# Antibody Fv variants against the head-tail adaptor protein

Target, the head-tail adaptor protein (residues written without a prefix): MKAGLLREILEFREEVKSQDRNGFVSNRYETVLTCKASRRKMSAVADKSGVNAMEQFIGSIIVFQVRNYPAIKENQRVVYRGVEYAIKMIDPQRDNTLVITLEKLNT

Starting Fv (heavy chain H: and light chain L:, each numbered sequentially): VH: QVQLQESGPGLVKPSQTLSLTCSFSGFSAPVSAVAIGWIRQPSGKGLEWLAYIESDDDKLYNPSLKSRLTISKDTSKNQVSLKITSVTAADTAVYFCARIIQLASDYWGQGTLVTVSS VL: DIQMTQSTSSLSASVGDRVTITCRASQRIDLDLAWYQQKPGKAVKLLIYYAGTLQSGVPSRFSGSGSGTDYTLTISSLQQEDFATYFCQQFHNDEFTFGQGTKLEIK

Predicted complex (target, then binder):
Amino acid sequence: MKAGLLREILEFREEVKSQDRNGFVSNRYETVLTCKASRRKMSAVADKSGVNAMEQFIGSIIVFQVRNYPAIKENQRVVYRGVEYAIKMIDPQRDNTLVITLEKLNT
Amino acid sequence: QVQLQESGPGLVKPSQTLSLTCSFSGFSAPVSAVAIGWIRQPSGKGLEWLAYIESDDDKLYNPSLKSRLTISKDTSKNQVSLKITSVTAADTAVYFCARIIQLASDYWGQGTLVTVSS
Amino acid sequence: DIQMTQSTSSLSASVGDRVTITCRASQRIDLDLAWYQQKPGKAVKLLIYYAGTLQSGVPSRFSGSGSGTDYTLTISSLQQEDFATYFCQQFHNDEFTFGQGTKLEIK
């Protein structure tokens, strides 16, 4: 366990359905986890379509590494520095961490 | 309804240990999934952070007070505790617990007054 | 340690006024700043985090701005319920230091 922080903080939110007194179902996202994360450097490998993958990642995609928290699920949203993202991929690692790929939600 | 509730002794004699407990209810995330902090405020003065415990049980302490502080959590009771040893009159304050989301304190308890007096 | 300075300890203003409260960090904090409202007998309320992101449920007359070392909280049209003490707090690195507070009083 390491004191000191050079890490990013992620908030994971999960949709919670609720019903008002009139029977209408409403949805909101509630916090289910906050945790430390390390931002991963994106690969500069061009894909077969000829578009530089790094430029696409800079525009809409970010990648984090986190500890393997059981609460992390693909249907959640992630808030990072006040900006909301969708989880695109969760990639388990041999060291019992997760690499999560996030895409910024349009707002 | 979501709620943080501080519980403390009210009055503590100098040189004793002050023990505080923060109880949580109504949140979707338990204390094992979020960060929790303690902040205090002496009468008529500003806010002073004391300690912070993260979802992974990593702990941060105010460096000026670190030798006297212990933060811990009890996940079975959904509680976080703070101890302050060797108290003096300077430790008289209202003590708050707060949920920490994205490093900001988004929900605070109402606070509990602790008076250190002979 | 990063010190937070609110140079004005008290402000007098009238309902309807535009009020600006300032906060200065002793070093760059990269938007890692929150604003809180405190009234006697009430729980402290988060207004703004990451310098400019409005907390859910906070009226839109509150806004935050700034960068580097200099940050501001603005109330665009002061309401009677806005008379309170306002604190900034930095959360850069491993510490959470508060400004001294600015008390907003009825003129």

All structures and binding effects described here are predicted by computation, not measured.

## 1. H:Q102R

In the starting design, H:Q102 of CDR-H3 lies against target E11 and V79, and hydrogen bonds to E11 and the G82 backbone. With arginine in its place, predicted affinity is far lower. The variant cannot be placed reliably on the target, so its contacts are unknown. Arginine might seem a good partner for E11, but it is probably too long for the space glutamine fills.

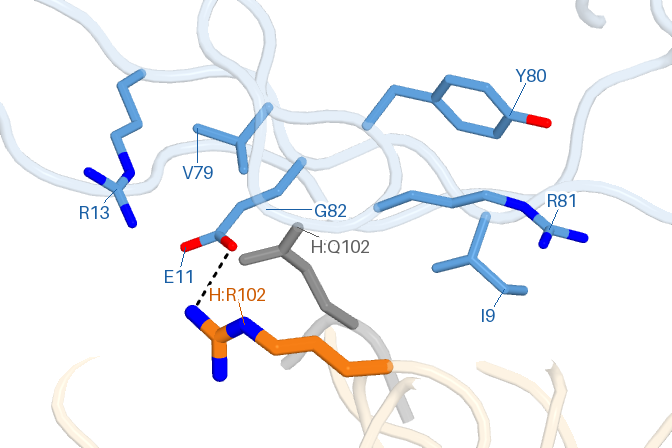
H:Q102R near target E11, V79 and G82, with the old side chain in gray, the new one in orange and target residues in blue. Each close-up shows one of several predicted models, with close polar atoms joined by dashes; only those that persist from model to model count as bonds in the text.

## 2. H:I101Y

The adjacent H:I101 rests on target E11, T31 and T34, and here it becomes tyrosine. The modelled interface deteriorates sharply. No dependable binding geometry emerges, though a plausible reading is that this patch of strand surface has no room for an aromatic ring.

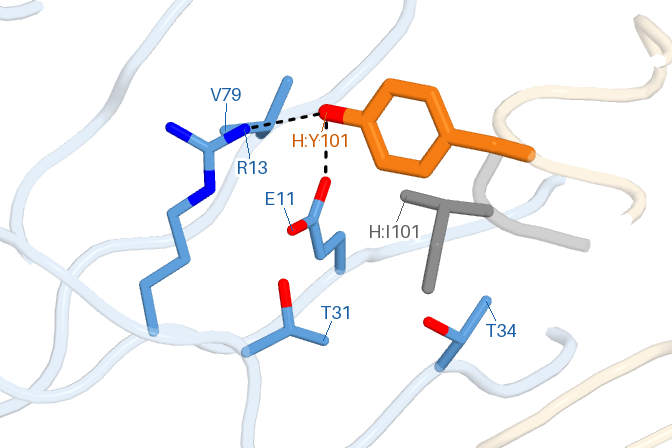
H:I101Y beside target E11, T31 and T34.

## 3. H:D56G

This mutation removes the side chain of H:D56, a CDR-H2 aspartate that leans on target R67 and forms a salt bridge with it. The variant is expected to be a much weaker binder. Its position on the target is uncertain. Losing the charge pair is the likely cause, and glycine may also loosen the loop.

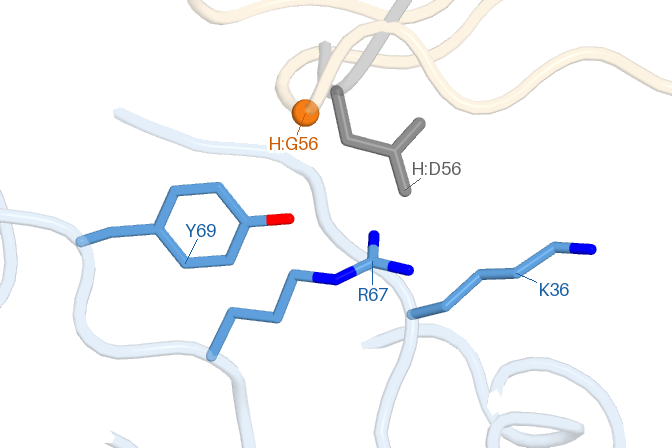
H:D56G with target K36, R67 and Y69.

## 4. H and L chains as at the start, with L:N93Y

Tyrosine replaces L:N93, a CDR-L3 residue with no lasting contact with the target. The variant underperforms badly in silico and settles into no trustworthy pose. The contacts do not explain this result, which shows that a position can be sensitive without gripping the target itself.

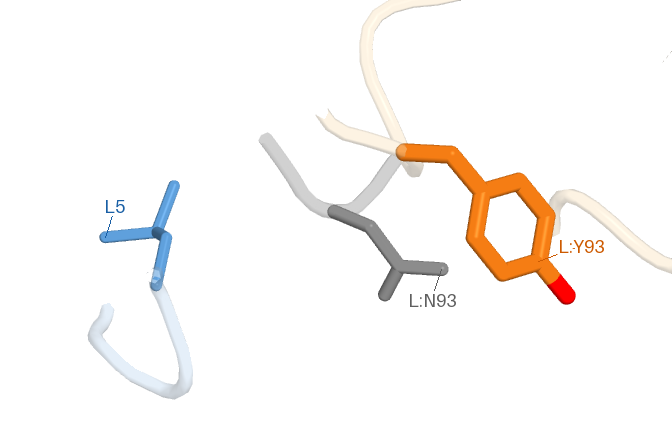
L:N93Y near target L5, with the variant overlaid on the earlier design's pose.

## 5. L:D32S and L:Y50S

Both mutations introduce serine near target R81. L:D32 in CDR-L1 forms a salt bridge with that arginine, while L:Y50 in CDR-L2 covers R81 and G82. Together they are predicted to diminish binding greatly, and the starting design remains the current lead. The bound arrangement is unresolved. Serines may be too small to support R81, but the loss cannot be assigned to either mutation alone.

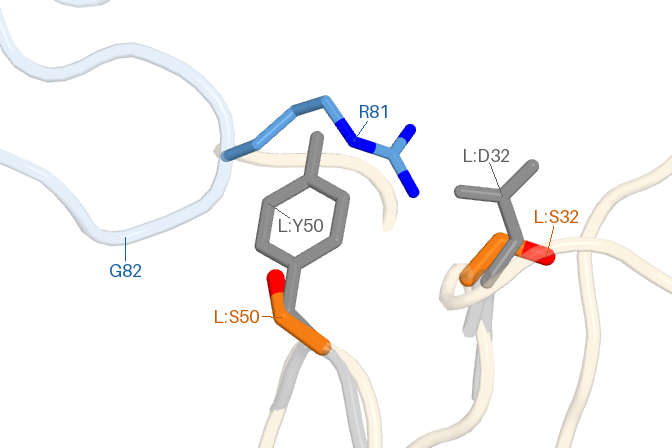
L:D32S and L:Y50S by target R81 and G82, overlaid on the earlier design's pose.

## 6. H:A29Y

The methyl group of H:A29 in CDR-H1 touches target V32. Enlarging the residue to tyrosine lowers predicted affinity. The model offers no firm placement for this variant, so crowding next to V32 is only a tentative explanation.

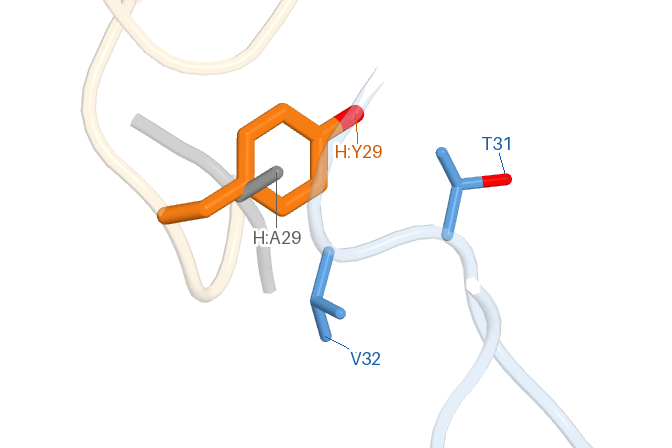
H:A29Y next to target T31 and V32.

## 7. L:D32Y

L:D32, the salt-bridge partner of target R81, now becomes tyrosine, with L:Y50 left in place. This variant outperforms the starting design in silico and becomes the current lead.

L:Y32 lies against R81. The salt bridge is gone, as are the hydrogen bonds from the L:D30 backbone to R81 and from the H:A35 backbone to T34. An aromatic ring offers arginine a broad contact surface, which may be worth more here than a charge pair that competes with water.

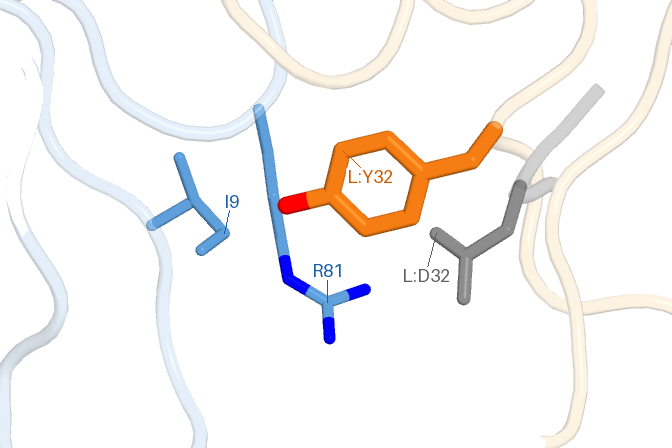
L:D32Y with target I9 and R81.

## 8. H:D56Y

In the current lead, H:D56 forms salt bridges with target K36 and R67. When tyrosine takes its place, the modelled interface deteriorates severely, leaving no reliable view of the new contacts. Glycine and tyrosine both fare poorly here despite their very different sizes, which suggests that the negative charge is what this basic patch needs.

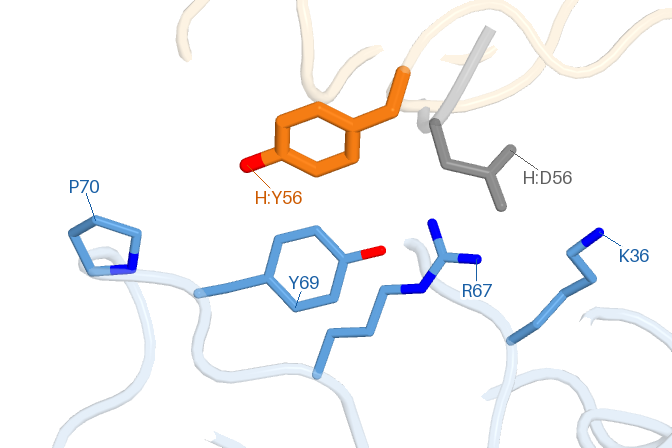
H:D56Y among target K36, R67, Y69 and P70, overlaid on the earlier design's pose.

## 9. H:S28L

H:S28 in CDR-H1 touches target E30 and hydrogen bonds to it. Mutating it to leucine gives a higher predicted affinity, and H:S28L joins L:D32Y in the current lead. Leucine gives up the hydrogen bond but stays against E30 and also reaches V32. The added nonpolar contact probably outweighs a polar interaction that water can readily replace.

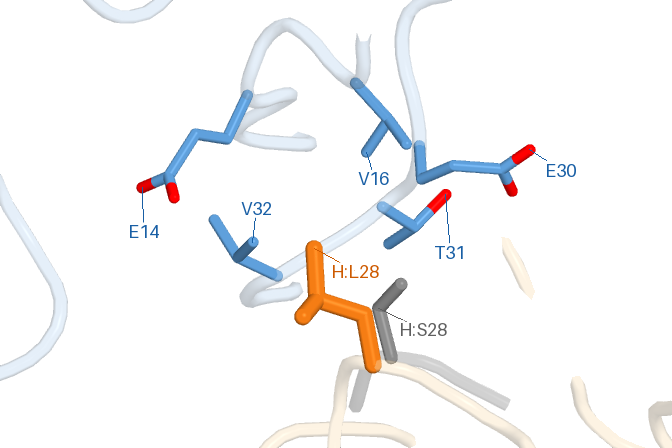
H:S28L near target V16, E30 and V32.

## 10. H:I101R

Arginine is placed at H:I101, where isoleucine contacts target E11, T31 and T34. The variant is expected to be a weaker binder than the current lead.

H:R101 forms a salt bridge with E11, but leaves the threonines and brings its charge close to target R13. Its neighbor H:Q102 stops resting on E11 and gains a hydrogen bond to the G82 backbone. As with tyrosine, a larger residue seems to fit poorly, and repulsion from R13 may offset the new charge pair.

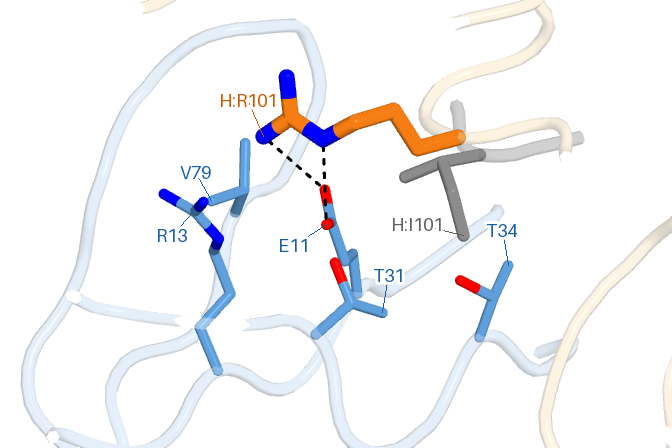
H:I101R with target E11, R13, T31 and T34.

## 11. H:E54D and L:L31G

H:E54 in CDR-H2, which lies along target K36 and pairs with its charge, is shortened to aspartate. L:L31 in CDR-L1, which has no persistent target contact, becomes glycine. The modelled interface improves, and both mutations enter the current lead.

H:D54 keeps the salt bridge with less packing, and L:G31 likewise makes no stable contact. Elsewhere, H:D56 gains a hydrogen bond to target Y69, and L:D30 a salt bridge with R81. The shorter acid may let CDR-H2 settle closer, and glycine may let CDR-L1 adjust, but their contributions are not separated.

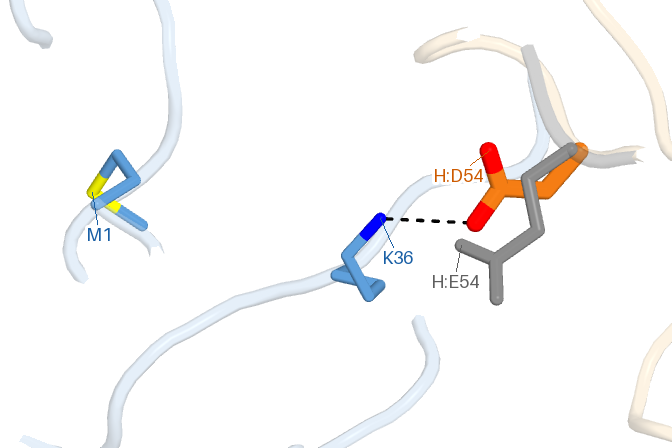
H:E54D beside target M1 and K36.

## 12. L:D30Y

This variant puts tyrosine at L:D30, the CDR-L1 aspartate now paired with target R81. The mutation is predicted to diminish binding.

L:Y30 finds no stable partner, and L:Y50 loses its hydrogen bond to R81. H:Q102 also trades its bonds to the V79 and R81 backbone for a bond to E11. Unlike the ring of L:Y32, this one appears badly placed to cover R81, so little repays the lost salt bridge.

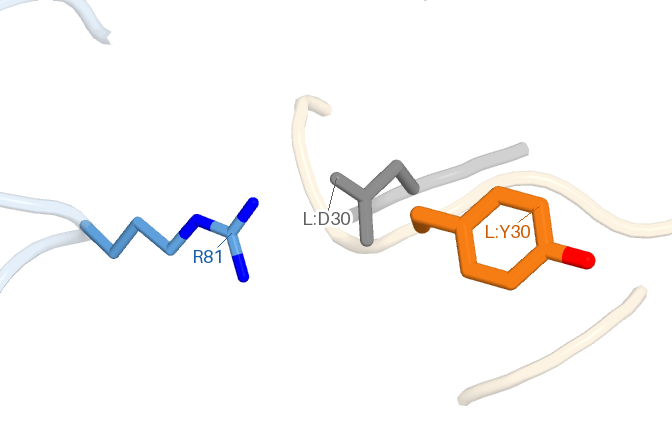
L:D30Y and target R81.

## 13. H:Q102F

In the current lead, H:Q102 sits against target E11 and V79 and hydrogen bonds to the backbone of V79 and R81. With phenylalanine here, the variant underperforms in silico by a wide margin.

The ring touches I9, E11, V79 and Y80 but cannot replace the amide's hydrogen bonds. The light chain also loses the L:D30 salt bridge to R81, the L:Y50 contact with G82 and the L:T53 hydrogen bond to the G82 backbone. Taken with the arginine result, this suggests a site suited to a modestly sized polar group.

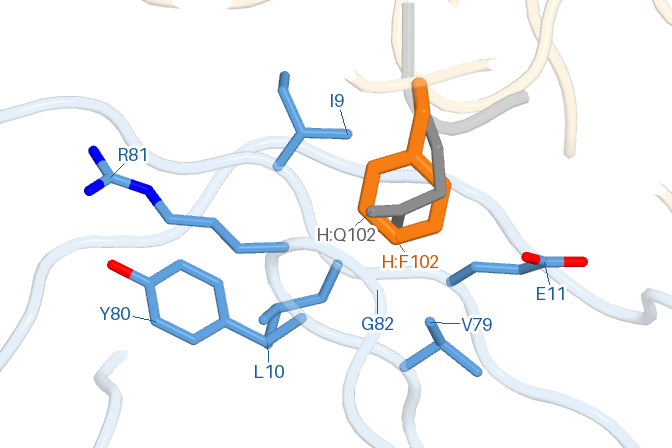
H:Q102F among target I9, E11, V79 and Y80.

## 14. H:R99K and L:Y50F

H:R99 in CDR-H3, which only grazes target T31, becomes lysine. L:Y50, which covers R81 and G82 and hydrogen bonds to R81, becomes phenylalanine. Predicted affinity is about the same, and the current lead is kept.

L:F50 retains the packing without the hydrogen bond, while H:K99 bonds to T31. H:L28 picks up contact with E30, and H:Q102 with Y80 and the I9 backbone. However, H:V34 slips off T34, and H:I101 off T31 and T34. These gains and losses may simply cancel.

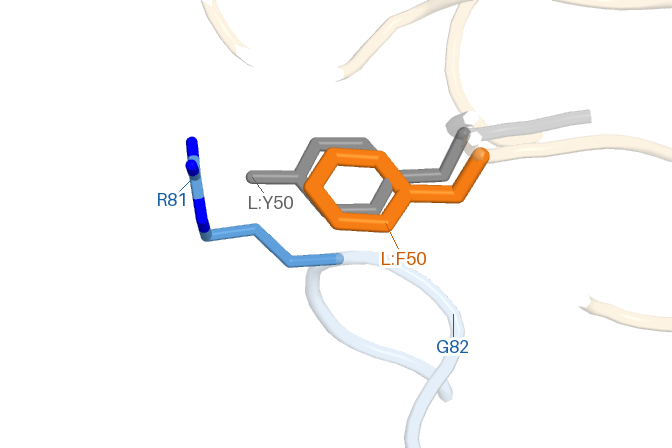
L:Y50F with target R81 and G82.

## 15. H:A35G and H:I101S

Both side chains shrink in this variant: H:A35 in CDR-H1, which just brushes target T34, and H:I101, which rests on E11, T31 and T34. In silico, it performs on a par with the current lead and is not carried forward.

H:G35 has no steady partner, but H:S101 hydrogen bonds to E11 and T34, and H:R99 to T31. Meanwhile, H:V34 loses contact with T34, and H:D106 approaches the like charge of E11. The new polar bonds appear to compensate for lost packing, at least in this pairing.

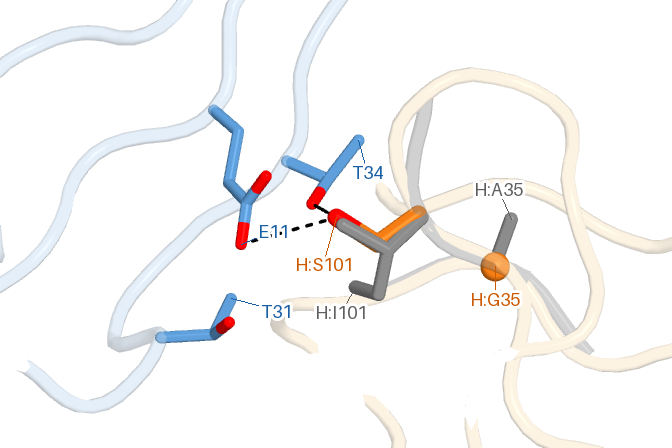
H:A35G and H:I101S by target E11, T31 and T34.

## 16. H:A29W

Tryptophan replaces H:A29, the alanine touching target V32. The result is expected to be a weaker binder. The indole still contacts only V32, while H:Q102 switches its hydrogen bonding from the V79 and R81 backbone to E11. As with tyrosine, the ring is probably too bulky, and it may nudge the Fv out of position.

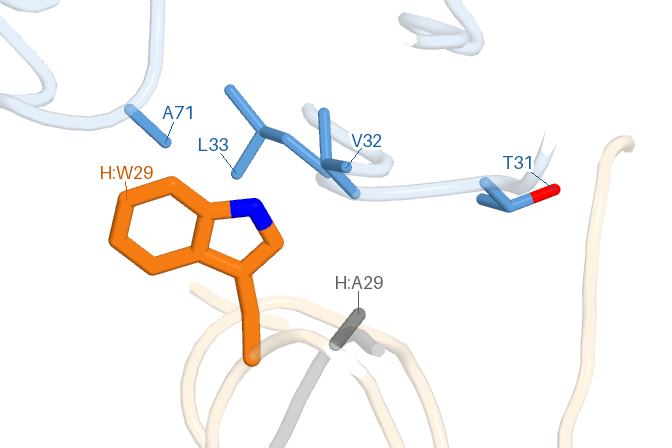
H:A29W near target T31, V32, L33 and A71.

## 17. H:A29S and H:S55V

Here H:A29, next to target V32, becomes serine, and H:S55 in CDR-H2, which hydrogen bonds to the T34 backbone, becomes valine. Predicted binding is essentially unchanged, so neither mutation is retained.

H:S29 keeps the V32 contact and bonds to the T31 backbone. H:V55 exchanges its hydrogen bond for packing against C35 and Y69. H:L28 gains contact with E30 and H:D56 rests on Y69, while H:Q102 again swaps its backbone bonds for a bond to E11. These small replacements seem to fit without adding a net benefit.

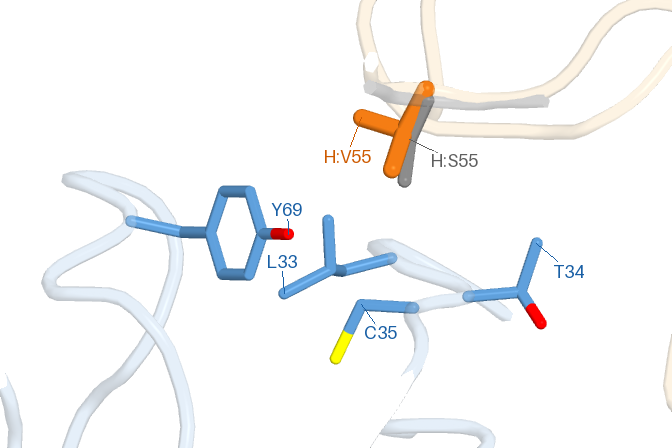
H:S55V with target L33, T34, C35 and Y69.

## 18. H:Q102N and H:L103F

H:Q102, which contacts target E11 and V79 and bonds to the V79 and R81 backbone, is shortened to asparagine. Its CDR-H3 neighbor H:L103, which touches I9, becomes phenylalanine. The modelled interface is about as good as before, and the current lead stands.

H:N102 hydrogen bonds to E11 in place of glutamine's contacts. H:F103 stays on I9, which L:Y32 now also reaches. A smaller amide seems tolerable, perhaps helped by the extra packing around I9.

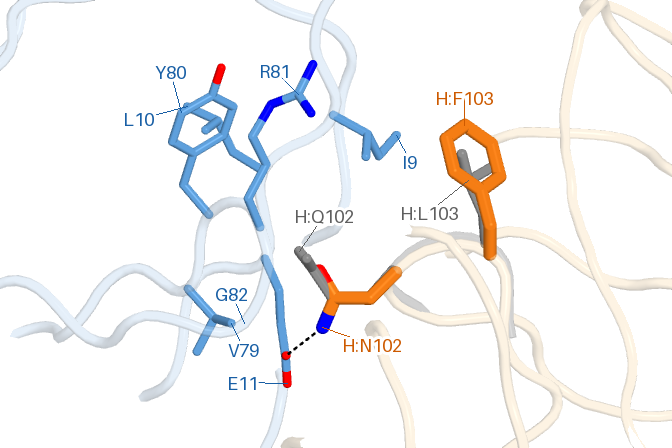
H:Q102N and H:L103F near target I9, E11, V79 and R81.

## The final lead and what the target favors

The best design overall is variant 11, which carries H:S28L, H:E54D, L:L31G and L:D32Y. Its predicted affinity is far higher than that of the starting design, and its interface is modelled with confidence.

Final Fv: VH: QVQLQESGPGLVKPSQTLSLTCSFSGFLAPVSAVAIGWIRQPSGKGLEWLAYIDSDDDKLYNPSLKSRLTISKDTSKNQVSLKITSVTAADTAVYFCARIIQLASDYWGQGTLVTVSS VL: DIQMTQSTSSLSASVGDRVTITCRASQRIDGYLAWYQQKPGKAVKLLIYYAGTLQSGVPSRFSGSGSGTDYTLTISSLQQEDFATYFCQQFHNDEFTFGQGTKLEIK

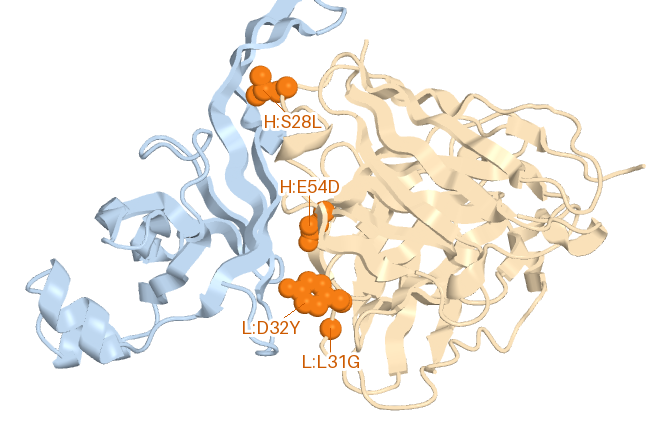
The whole final complex, with the target in pale blue, the binder in pale orange and the side chains that differ from the start as orange spheres.

The predictions favor an acidic CDR-H2, with H:D54, H:D56 and H:D58 facing target K36, and H:D56 also engaging R67 and Y69. Around target R81 they favor a mixture: aromatic rings at L:32 and L:50, with an acid at L:30. L:Y49 and L:T53 add hydrogen bonds to R13 and the G82 backbone, respectively.

Along the target strand from E30 to K36, where H:A33 pairs backbone to backbone with T34, the preference is for leucine at H:28 and a small residue at H:29, both against V32. In CDR-H3, it is for a compact residue at H:101, an amide at H:102 and a hydrophobic side chain at H:103 against I9.

The changes to avoid, according to these predictions, are large rings at H:29, aromatics or arginine at H:101 and H:102, loss of the acid at H:56, tyrosine at L:30 or L:93, and serine at L:32 and L:50 together.